The starting design is an 87-residue minibinder that lays two helices against a TetR/AcrR family transcriptional regulator from Kutzneria. All structures here are computed, and every verdict on binding comes from a prediction of the interface rather than a measurement.

Target sequence: MLISGVPSSRESAGQRAPRTDARRNAQRILAVAEDLFAAGRHDVSLEEIARRAGVGPATLYRHYPSKDDLVAAVVRERYTEHVLPVLDEADADPDALRGLLRALEAALEIRAQHIRVVATTRRLPAATDGLARGFFHRLAPLLARGQEQGAVRQDLTAADLPKLLSMVVGTIQYDESGGWRRYLALLADLLRSEPTGPLPPLVGDDPDGLSAGGPFGMD

Starting binder sequence: GEEARLARIKELEEMLIKAAHPNEYLLDVKVDFQQIQKGARRYLPGTKEGEEIIEKAAKEIAVVDKGLNYYSRKRNRLIDEIEALQA

Structure prediction before any mutation:
């Protein structure tokens, strides 16, 4: 069912056109940026992005005051389009470990597609911290269900997940052709394994343990 | 005329692009002070020295934020002027 395309109250002089054009301009800028970043063009200037999108500098800077803001918007858009649906599917999956692994894979795919621009965007961890926290908050019940099902080792907490994911993320920079999938598979085996003894205590500087430089930001 | 209006828009656009450089620089400086605070929380938790480092960095961030606000307002005025000429 479509709601878009209903020009509800606008008449002449383009009084409502600036709002509609602004949404289209923001989406055109975002789409150009997504294509360039996915193609590895991490050093493209905002001005070049604006030119390819067919918008002027005033339009660009009104929507995206900095390149870091634009990169964060790309990350948020990719998360909404590609990660949230997988999280919804994972929540409904009777096999909690399978759901957990699918969600981790979805996040890793986005990170791998944008590795260079993410690595060079200094404010991205702070700009996407809320996304990262929300992501791991959604994973916490999957971990717990997997443990209840006997599929996941009992000695982990939700606070371990960001750190474990970060270990796999660290492998992306060494092999951009998908080699990280090997390490996700090793993480899956780790999650299934039986402990051979108690783990050292979990320590950290994050009160809830869910904040990290995960798939939506880098240290 | 039309030629003068277009020339003025171009001039304002160049000023807008130029004003972006100080903003990007100040954002980087802010990150530097935030990293100092993070380090003090990680390596000097609960110490008077750590608390003093965090507070000094917070004061520097406040100064940087004033500069960011100045350039944000400057860029917004330029954007508004360009849009008025394009209307």
């Amino acid at each position: 069912m479509l709601i878009s395309g209903v020009p509800s109250s606008r008449e002449s002089a383009g009084q409502r056109a600036p709002r509609t054009d602004a949404r289209r301009n923001a989406q055109r800028i975002l789409a150009v940026a997504e294509d360039l970043f996915a193609a590895g063009r991490h050093d493209v200037s905002l001005e070049e992005i604006a030119r390819r999108a067919g918008v002027g500098p005033a339009t660009l800077y009104r929507h995206y005051p900095s390149k870091d803001d634009l990169v964060a918007a790309v990350v948020r858009e990719r998360y909404t389009e590609h990660v949230l649906p997988v999280l919804d599917e994972a929540d409904a999956d009777p096999d909690a470990l399978r759901g957990l692994l699918r969600a981790l894979e979805a996040a890793l795919e986005i990170r791998a597609q944008h590795i260079r621009v993410v690595a060079t965007t200094r404010r991205l961890p702070a700009a996407t911290d809320g996304l990262a926290r929300g992501f791991f908050h959604r994973l916490a019940p999957l971990l717990a269900r997997g443990q209840e099902q006997g599929a996941v080792r009992q000695d982990l907490t939700a606070a371990d997940l960001p750190k474990l994911l970060s270990m796999v993320v660290g492998t992306i920079q060494y092999d951009e052709s998908g080699g990280w999938r090997r390490y996700l598979a090793l993480l899956a085996d780790l999650l299934r394994s039986e402990p051979t003894g108690p783990l050292p205590p979990l320590v950290g500087d994050d009160p809830d343990g869910l904040s990290a430089g995960g798939p939506f930001g880098m240290d | 005329g039309e030629e003068a209006r277009l020339a003025r828009i171009k001039e304002l656009e160049e000023m807008l692009i130029k004003a972006a450089h100080p903003n990007e620089y100040l954002l980087d400086v802010k990150v530097d002070f935030q990293q100092i605070q993070k380090g003090a929380r990680r390596y000097l938790p609960g110490t008077k020295e750590g608390e003093e480092i965090i507070e000094k960095a917070a004061k520097e961030i406040a100064v940087v934020d004033k500069g960011l606000n100045y350039y944000s307002r400057k860029r917004n005025r330029l954007i508004d002027e360009i849009e008025a000429l394009q209307a």

On the binder's first helix, Glu13, Leu16, Ile17 and Ala20 cover a patch formed by target Pro57, Ala58 and Tyr61. Further along, Glu24 rests on target Ser66, while Leu27, Val31 and Asp32 meet the target's Arg122 and Arg123 pair. On the second helix, Arg75 reaches the backbone of target Pro65, Ile79 and Ile82 gather around target Ala58, and Asp80 and Glu83 form salt bridges with target Arg62. This design begins as the incumbent, the best so far, from which each mutant is made and against which it is judged.

The first mutant changes Glu24 to Ser and Asp28 to Glu, and is predicted to be strongly deleterious. Serine shortens the side chain lying on target Ser66, while glutamate lengthens one that only grazes target Arg122. The mutant cannot be placed reliably on the target, so its new contacts are unknown.

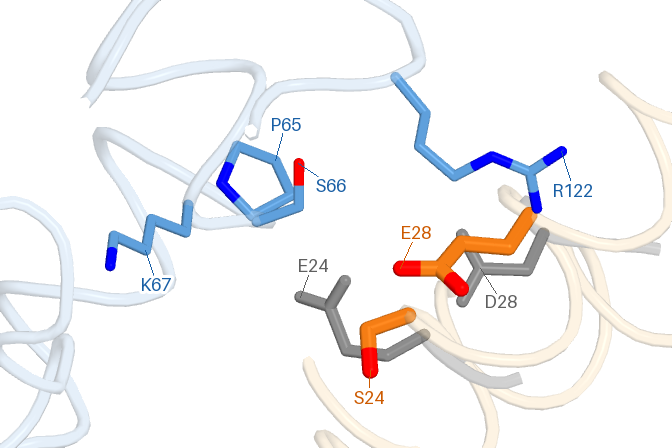
Glu24 to Ser and Asp28 to Glu, overlaid on the incumbent's pose near target Ser66 and Arg122, with old side chains gray, new ones orange and target residues blue. Throughout, dashed lines are the polar contacts of just the one model drawn; the text counts only contacts that most of the models share.

Pairing Glu24 to Val with Asp80 to Glu is also predicted to be strongly deleterious. Valine puts a branched, nonpolar group by target Ser66, and glutamate keeps the charge facing target Arg62 but extends its reach. No dependable model of the complex shows which matters more.

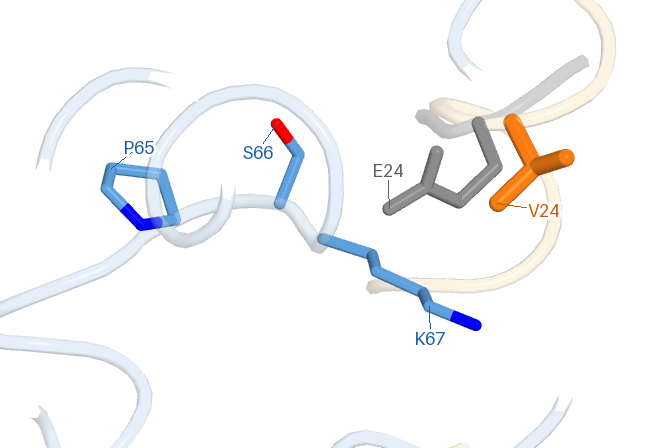
Glu24 to Val, overlaid on the incumbent's pose beside target Pro65, Ser66 and Lys67.

With Glu24 to Trp and Leu27 to Met, the predicted effect is severely deleterious. A bulky indole may fit poorly against the target loop at Ser66, and methionine is more flexible than the leucine lying along target Arg123. Both are conjectures, as the binding geometry is uncertain.

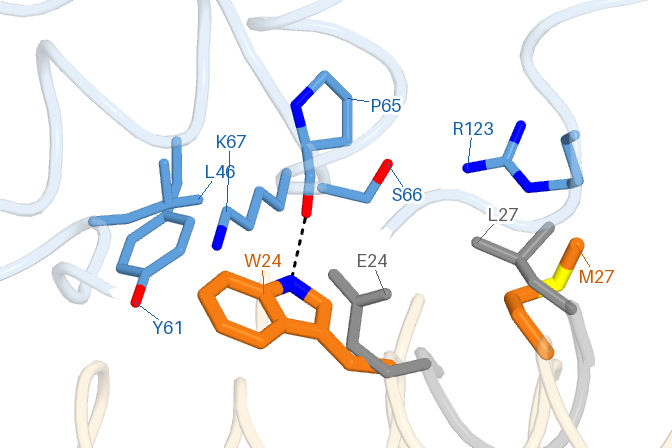
Glu24 to Trp and Leu27 to Met, with target residues including Ser66, Lys67 and Arg123.

The next mutant, Leu27 to Phe with Arg75 to His, is predicted to be strongly deleterious. A rigid ring replaces the leucine at target Arg123, and histidine is probably too short to keep arginine's hydrogen bond to the backbone of target Pro65. No convincing arrangement emerges to confirm this.

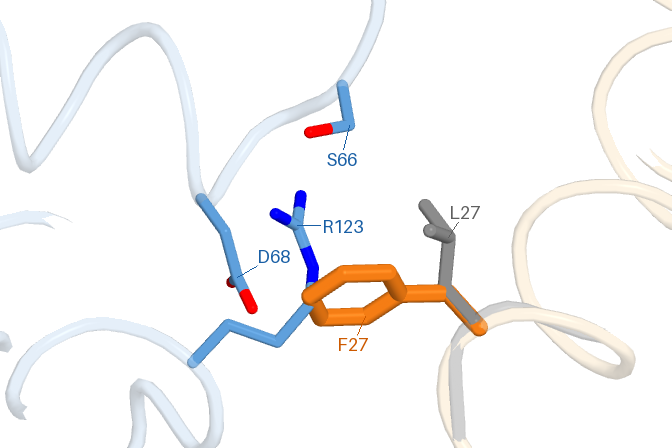
Leu27 to Phe, overlaid on the incumbent's pose near target Ser66, Asp68 and Arg123.

Changing Glu24 to Gln and Leu27 to Tyr is predicted to be deleterious. Glutamine keeps the shape that meets target Ser66 but drops the charge, and tyrosine brings another ring toward target Arg123. The new contacts are unresolved, so neither substitution can be singled out.

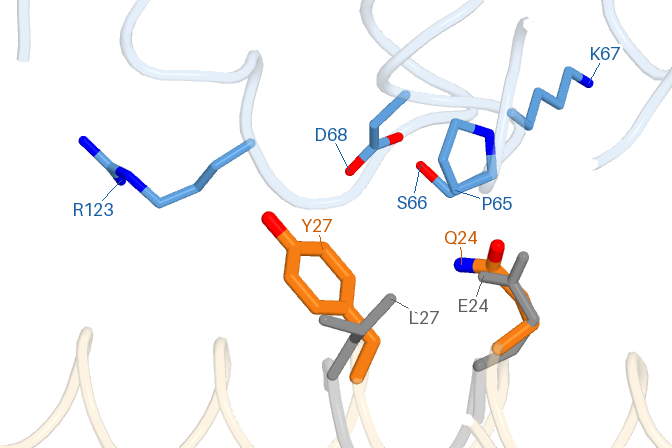
Glu24 to Gln and Leu27 to Tyr, with target Pro65 through Asp68 and Arg123.

For Asp28 to Leu with Asp32 to Gly, the prediction is deleterious. Glycine cannot make Asp32's salt bridge to target Arg122 and tends to loosen a helix, while leucine removes another acid near that arginine. Lost charge pairing is a plausible cause, though the mutant's placement is unclear.

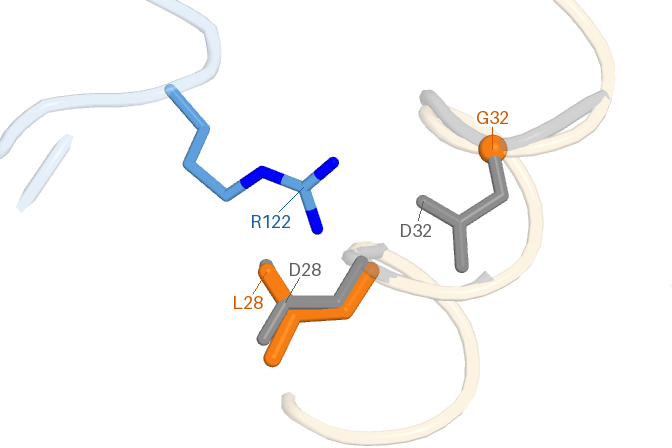
Asp28 to Leu and Asp32 to Gly, overlaid on the incumbent's pose beside target Arg122.

A mutant carrying Ile17 to Val and Glu83 to Gln is predicted to be deleterious. Valine trims the side chain touching target Glu47 and Pro57, and glutamine neutralizes a partner of target Arg62. Either could weaken the interface, and the model is too uncertain to separate them.

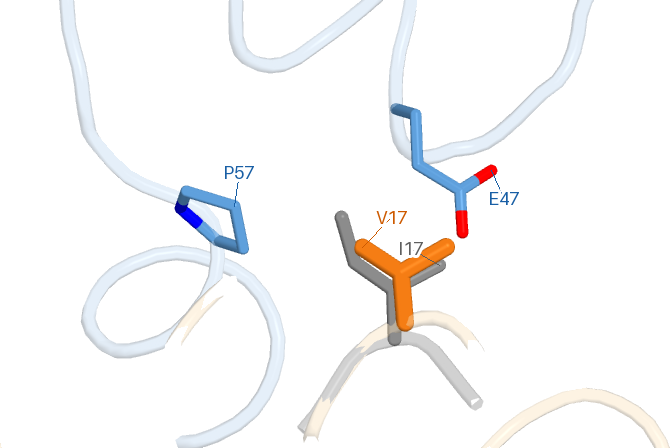
Ile17 to Val, with target Glu47 and Pro57.

Together, Glu13 to Asp and Ile17 to Leu are predicted to be strongly deleterious. Both original residues lean on target Pro57, and the mutant finds no well-defined position. Since charge and hydrophobicity are preserved, the result suggests that length or branching matters here.

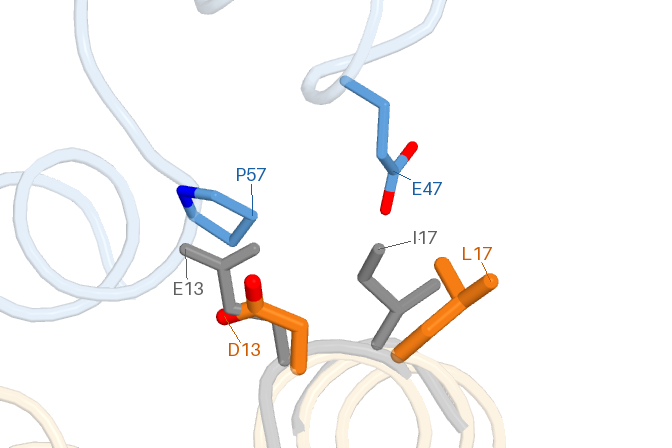
Glu13 to Asp and Ile17 to Leu, overlaid on the incumbent's pose by target Glu47 and Pro57.

Lengthening two acids, Asp28 to Glu and Asp32 to Glu, is predicted to be deleterious. The charge offered to target Arg122 is unchanged, but a salt bridge also depends on distance and angle. The longer residue 32 may spoil that geometry, although there is no trustworthy structure to check.

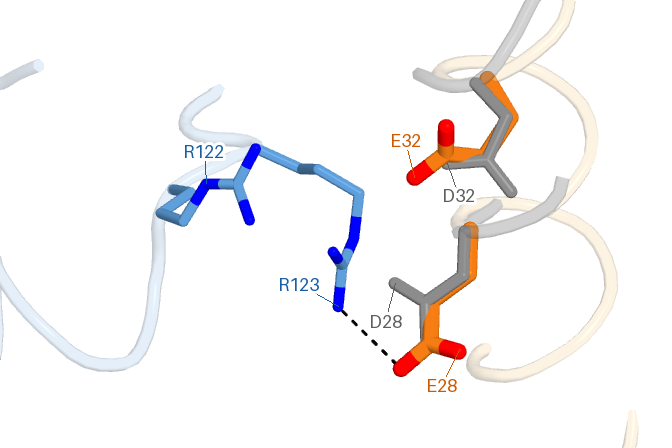
Asp28 to Glu and Asp32 to Glu, with target Arg122 and Arg123.

Combining Asp28 to Glu with Arg75 to Met is predicted to be strongly beneficial. Where Asp28 only brushed target Arg122, Glu28 forms a salt bridge, despite lying near the like charge of target Asp68. Met75 gives up the hydrogen bond to the backbone of target Pro65 and settles against target Tyr61, whose aromatic ring suits a flexible, nonpolar side chain.

Glu28 has already appeared in two losing mutants, so it is no guarantee of improvement. The gain may come from Met75 or from the pair, as neither is tested alone. This mutant becomes the incumbent, and both substitutions carry forward.

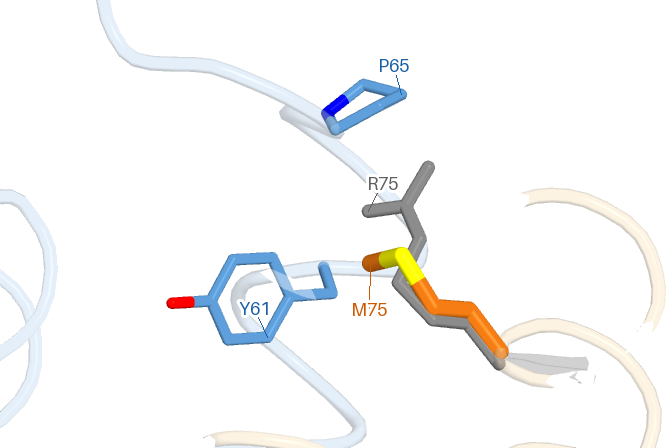
Arg75 to Met, with target Tyr61 and Pro65.

On this background, Glu24 to Ser with Gln86 to Glu is predicted to be neutral. In the incumbent, Glu24 touches target Ser66 and hydrogen-bonds to the backbone of target Lys67, but sits close to target Asp68. Ser24 keeps only a faint touch on Ser66, so lost contact and relieved repulsion may cancel. Residue 86, on the second helix, has no lasting contact in either form. The incumbent stays.

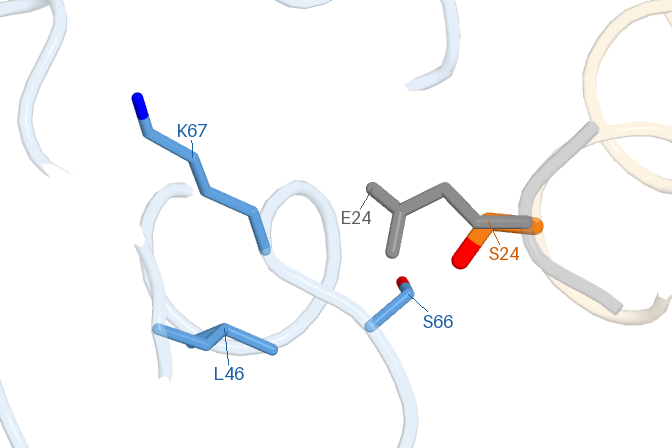
Glu24 to Ser, with target Leu46, Ser66 and Lys67.

The mutant with Glu13 to Asp and Asp80 to Ser is predicted to be deleterious. Asp13 still rests on target Pro57, whereas Ser80 loses the salt bridge to target Arg62 and gains nothing steady in return. That loss is the likelier cause, although a cost from shortening residue 13 cannot be excluded.

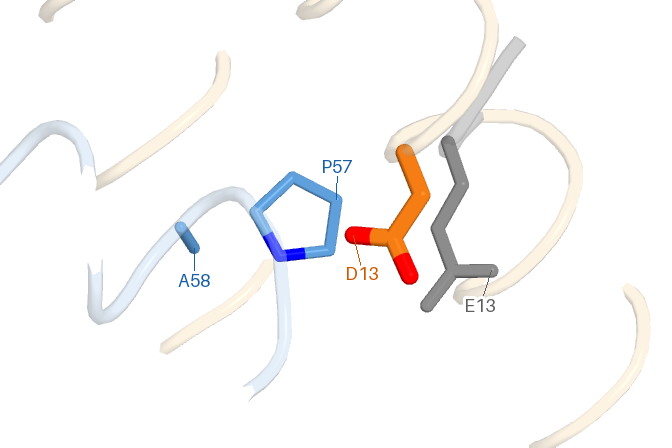
Glu13 to Asp, with target Pro57 and Ala58.

Introducing two rings, Glu13 to Tyr and Leu16 to Phe, is predicted to be severely deleterious. Glu13 borders target Pro57, and Leu16 nestles among target Pro57, Ala58 and Tyr61. Larger, rigid side chains may crowd this patch, but their actual contacts cannot be established.

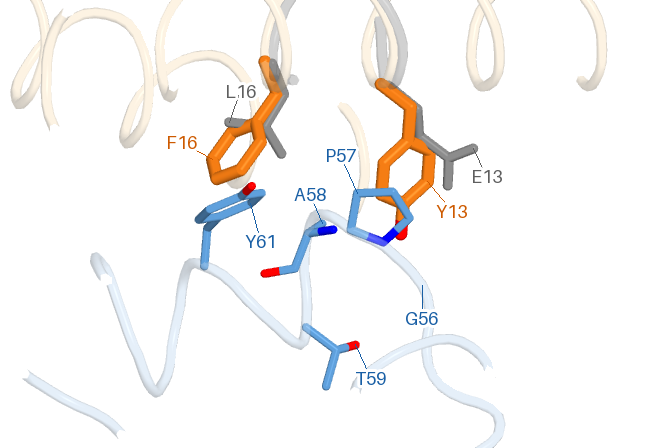
Glu13 to Tyr and Leu16 to Phe, overlaid on the incumbent's pose around target Pro57, Ala58 and Tyr61.

For Ile17 to Leu with Met75 to Trp, the predicted effect is strongly deleterious. Leucine moves the branch point beside target Pro57, and tryptophan needs much more room than methionine at target Tyr61. Both mutants containing Leu17 lack a reliable placement, which casts suspicion on it without isolating it.

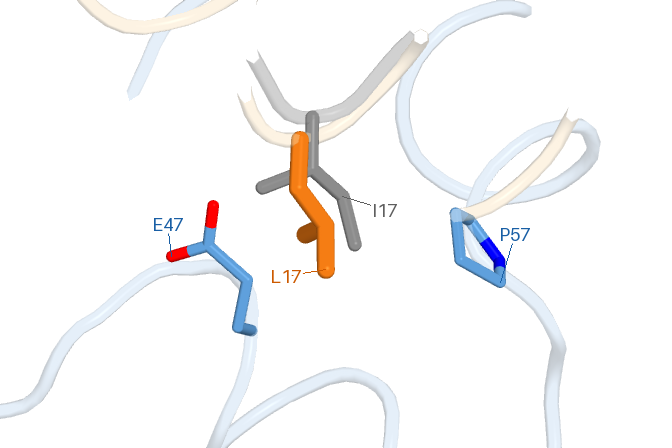
Ile17 to Leu, overlaid on the incumbent's pose near target Glu47 and Pro57.

Ile17 to Tyr, joined by Ile82 to Met, is predicted to be strongly deleterious. The isoleucines sit on different helices, meeting target Pro57 and Ala58 respectively. Their compact shapes may suit this surface better than longer side chains do, though the model leaves the new arrangement in doubt.

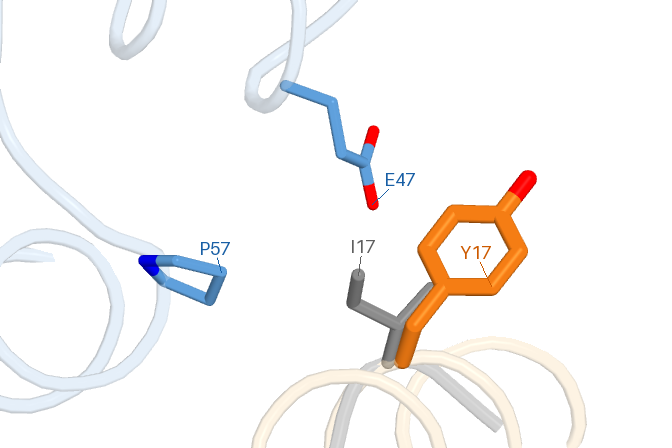
Ile17 to Tyr, overlaid on the incumbent's pose near target Glu47 and Pro57.

Changing Pro22 to Ser and Glu24 to Ser is predicted to be beneficial. Residue 22 makes no sustained contact before or after. Ser24 again just skims target Ser66, giving up the backbone bond to target Lys67 and removing the charge near target Asp68. Elsewhere, binder His21 gains a hydrogen bond to target Glu47.

Because Ser24 was earlier part of a neutral pair, a reasonable inference is that replacing the proline lets the first helix adjust and brings His21 into position. Ser22 is not tested alone, however. Both serines carry forward in the new incumbent.

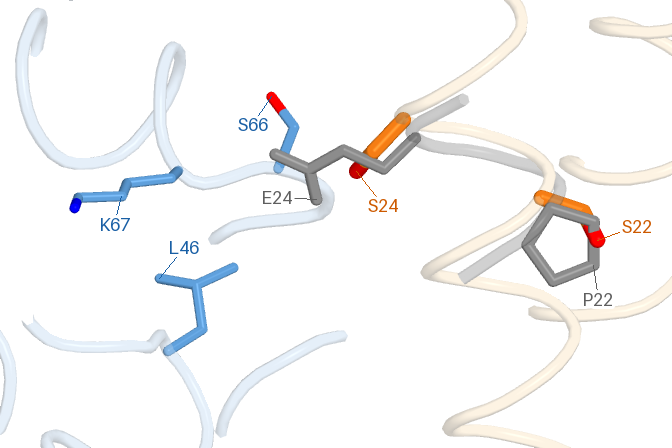
Pro22 to Ser and Glu24 to Ser, with target Leu46, Ser66 and Lys67.

A mutant bearing Arg8 to Lys and Ala20 to Ser is predicted to be strongly deleterious. Residue 8, early in the first helix, has no stable target contact either way. Ser20 keeps alanine's contact with target Tyr61 and even adds a hydrogen bond to it, so the contacts do not explain the loss. Burying a hydroxyl may cost more than the bond returns.

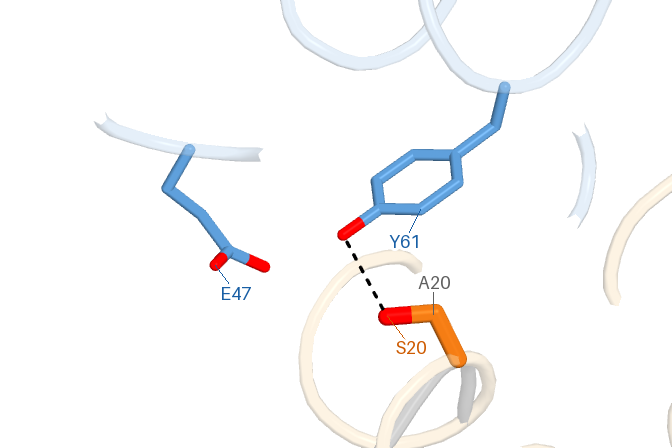
Ala20 to Ser, with the incumbent overlaid on the mutant's pose beside target Glu47 and Tyr61.

With Leu16 to Asn and Asn23 to His, the prediction is severely deleterious. Asparagine puts a polar amide where leucine covered target Pro57, Ala58 and Tyr61, while Asn23 had only a glancing contact with target Pro65. Lost nonpolar packing seems the likelier cause, though no reliable complex supports that reading.

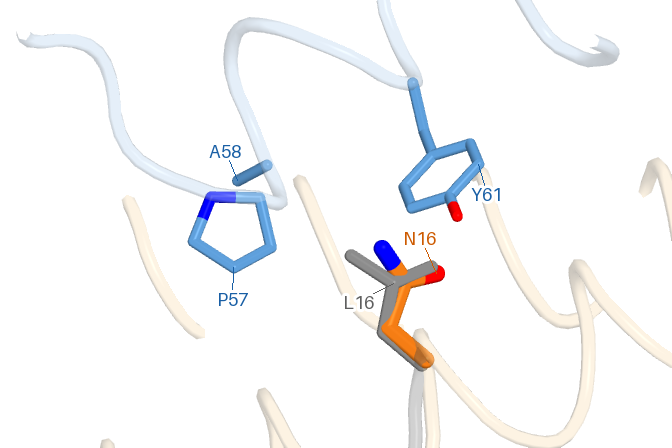
Leu16 to Asn, overlaid on the incumbent's pose against target Pro57, Ala58 and Tyr61.

The best design overall carries Pro22 to Ser, Glu24 to Ser, Asp28 to Glu and Arg75 to Met. Its interface is modelled with confidence, and it is predicted to bind far better than the starting design.

Final binder sequence: GEEARLARIKELEEMLIKAAHSNSYLLEVKVDFQQIQKGARRYLPGTKEGEEIIEKAAKEIAVVDKGLNYYSRKMNRLIDEIEALQA

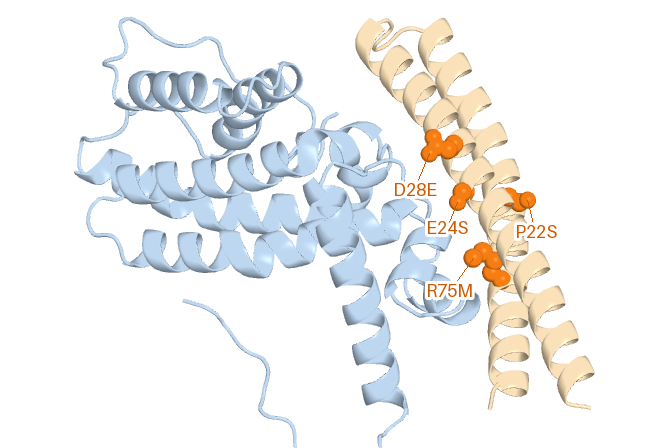
The whole final complex, with the target pale blue, the binder pale orange and the side chains that differ from the start as orange spheres.

Against this target, the predictions favor a compact nonpolar core over target Pro57, Ala58 and Tyr61, supplied by binder Leu16, Ile17, Ala20, Ile79 and Ile82, with Glu13 alongside and a flexible Met75 against the tyrosine. Around it they favor acids of suitable reach: Glu28 and Asp32 for target Arg122, and Asp80 and Glu83 for target Arg62. Aliphatic Leu27 and Val31 lie along target Arg123, and His21 bonds to target Glu47 in a design with small serines at binder positions 22 and 24.

The predictions disfavor mutants that put aromatic bulk at these contact sites, add polar groups at binder positions 16 or 20, reshape Ile17, or remove or lengthen the acids at 32 and 80. Since the substitutions all come in pairs, these preferences are firmer for the combinations than for any single residue.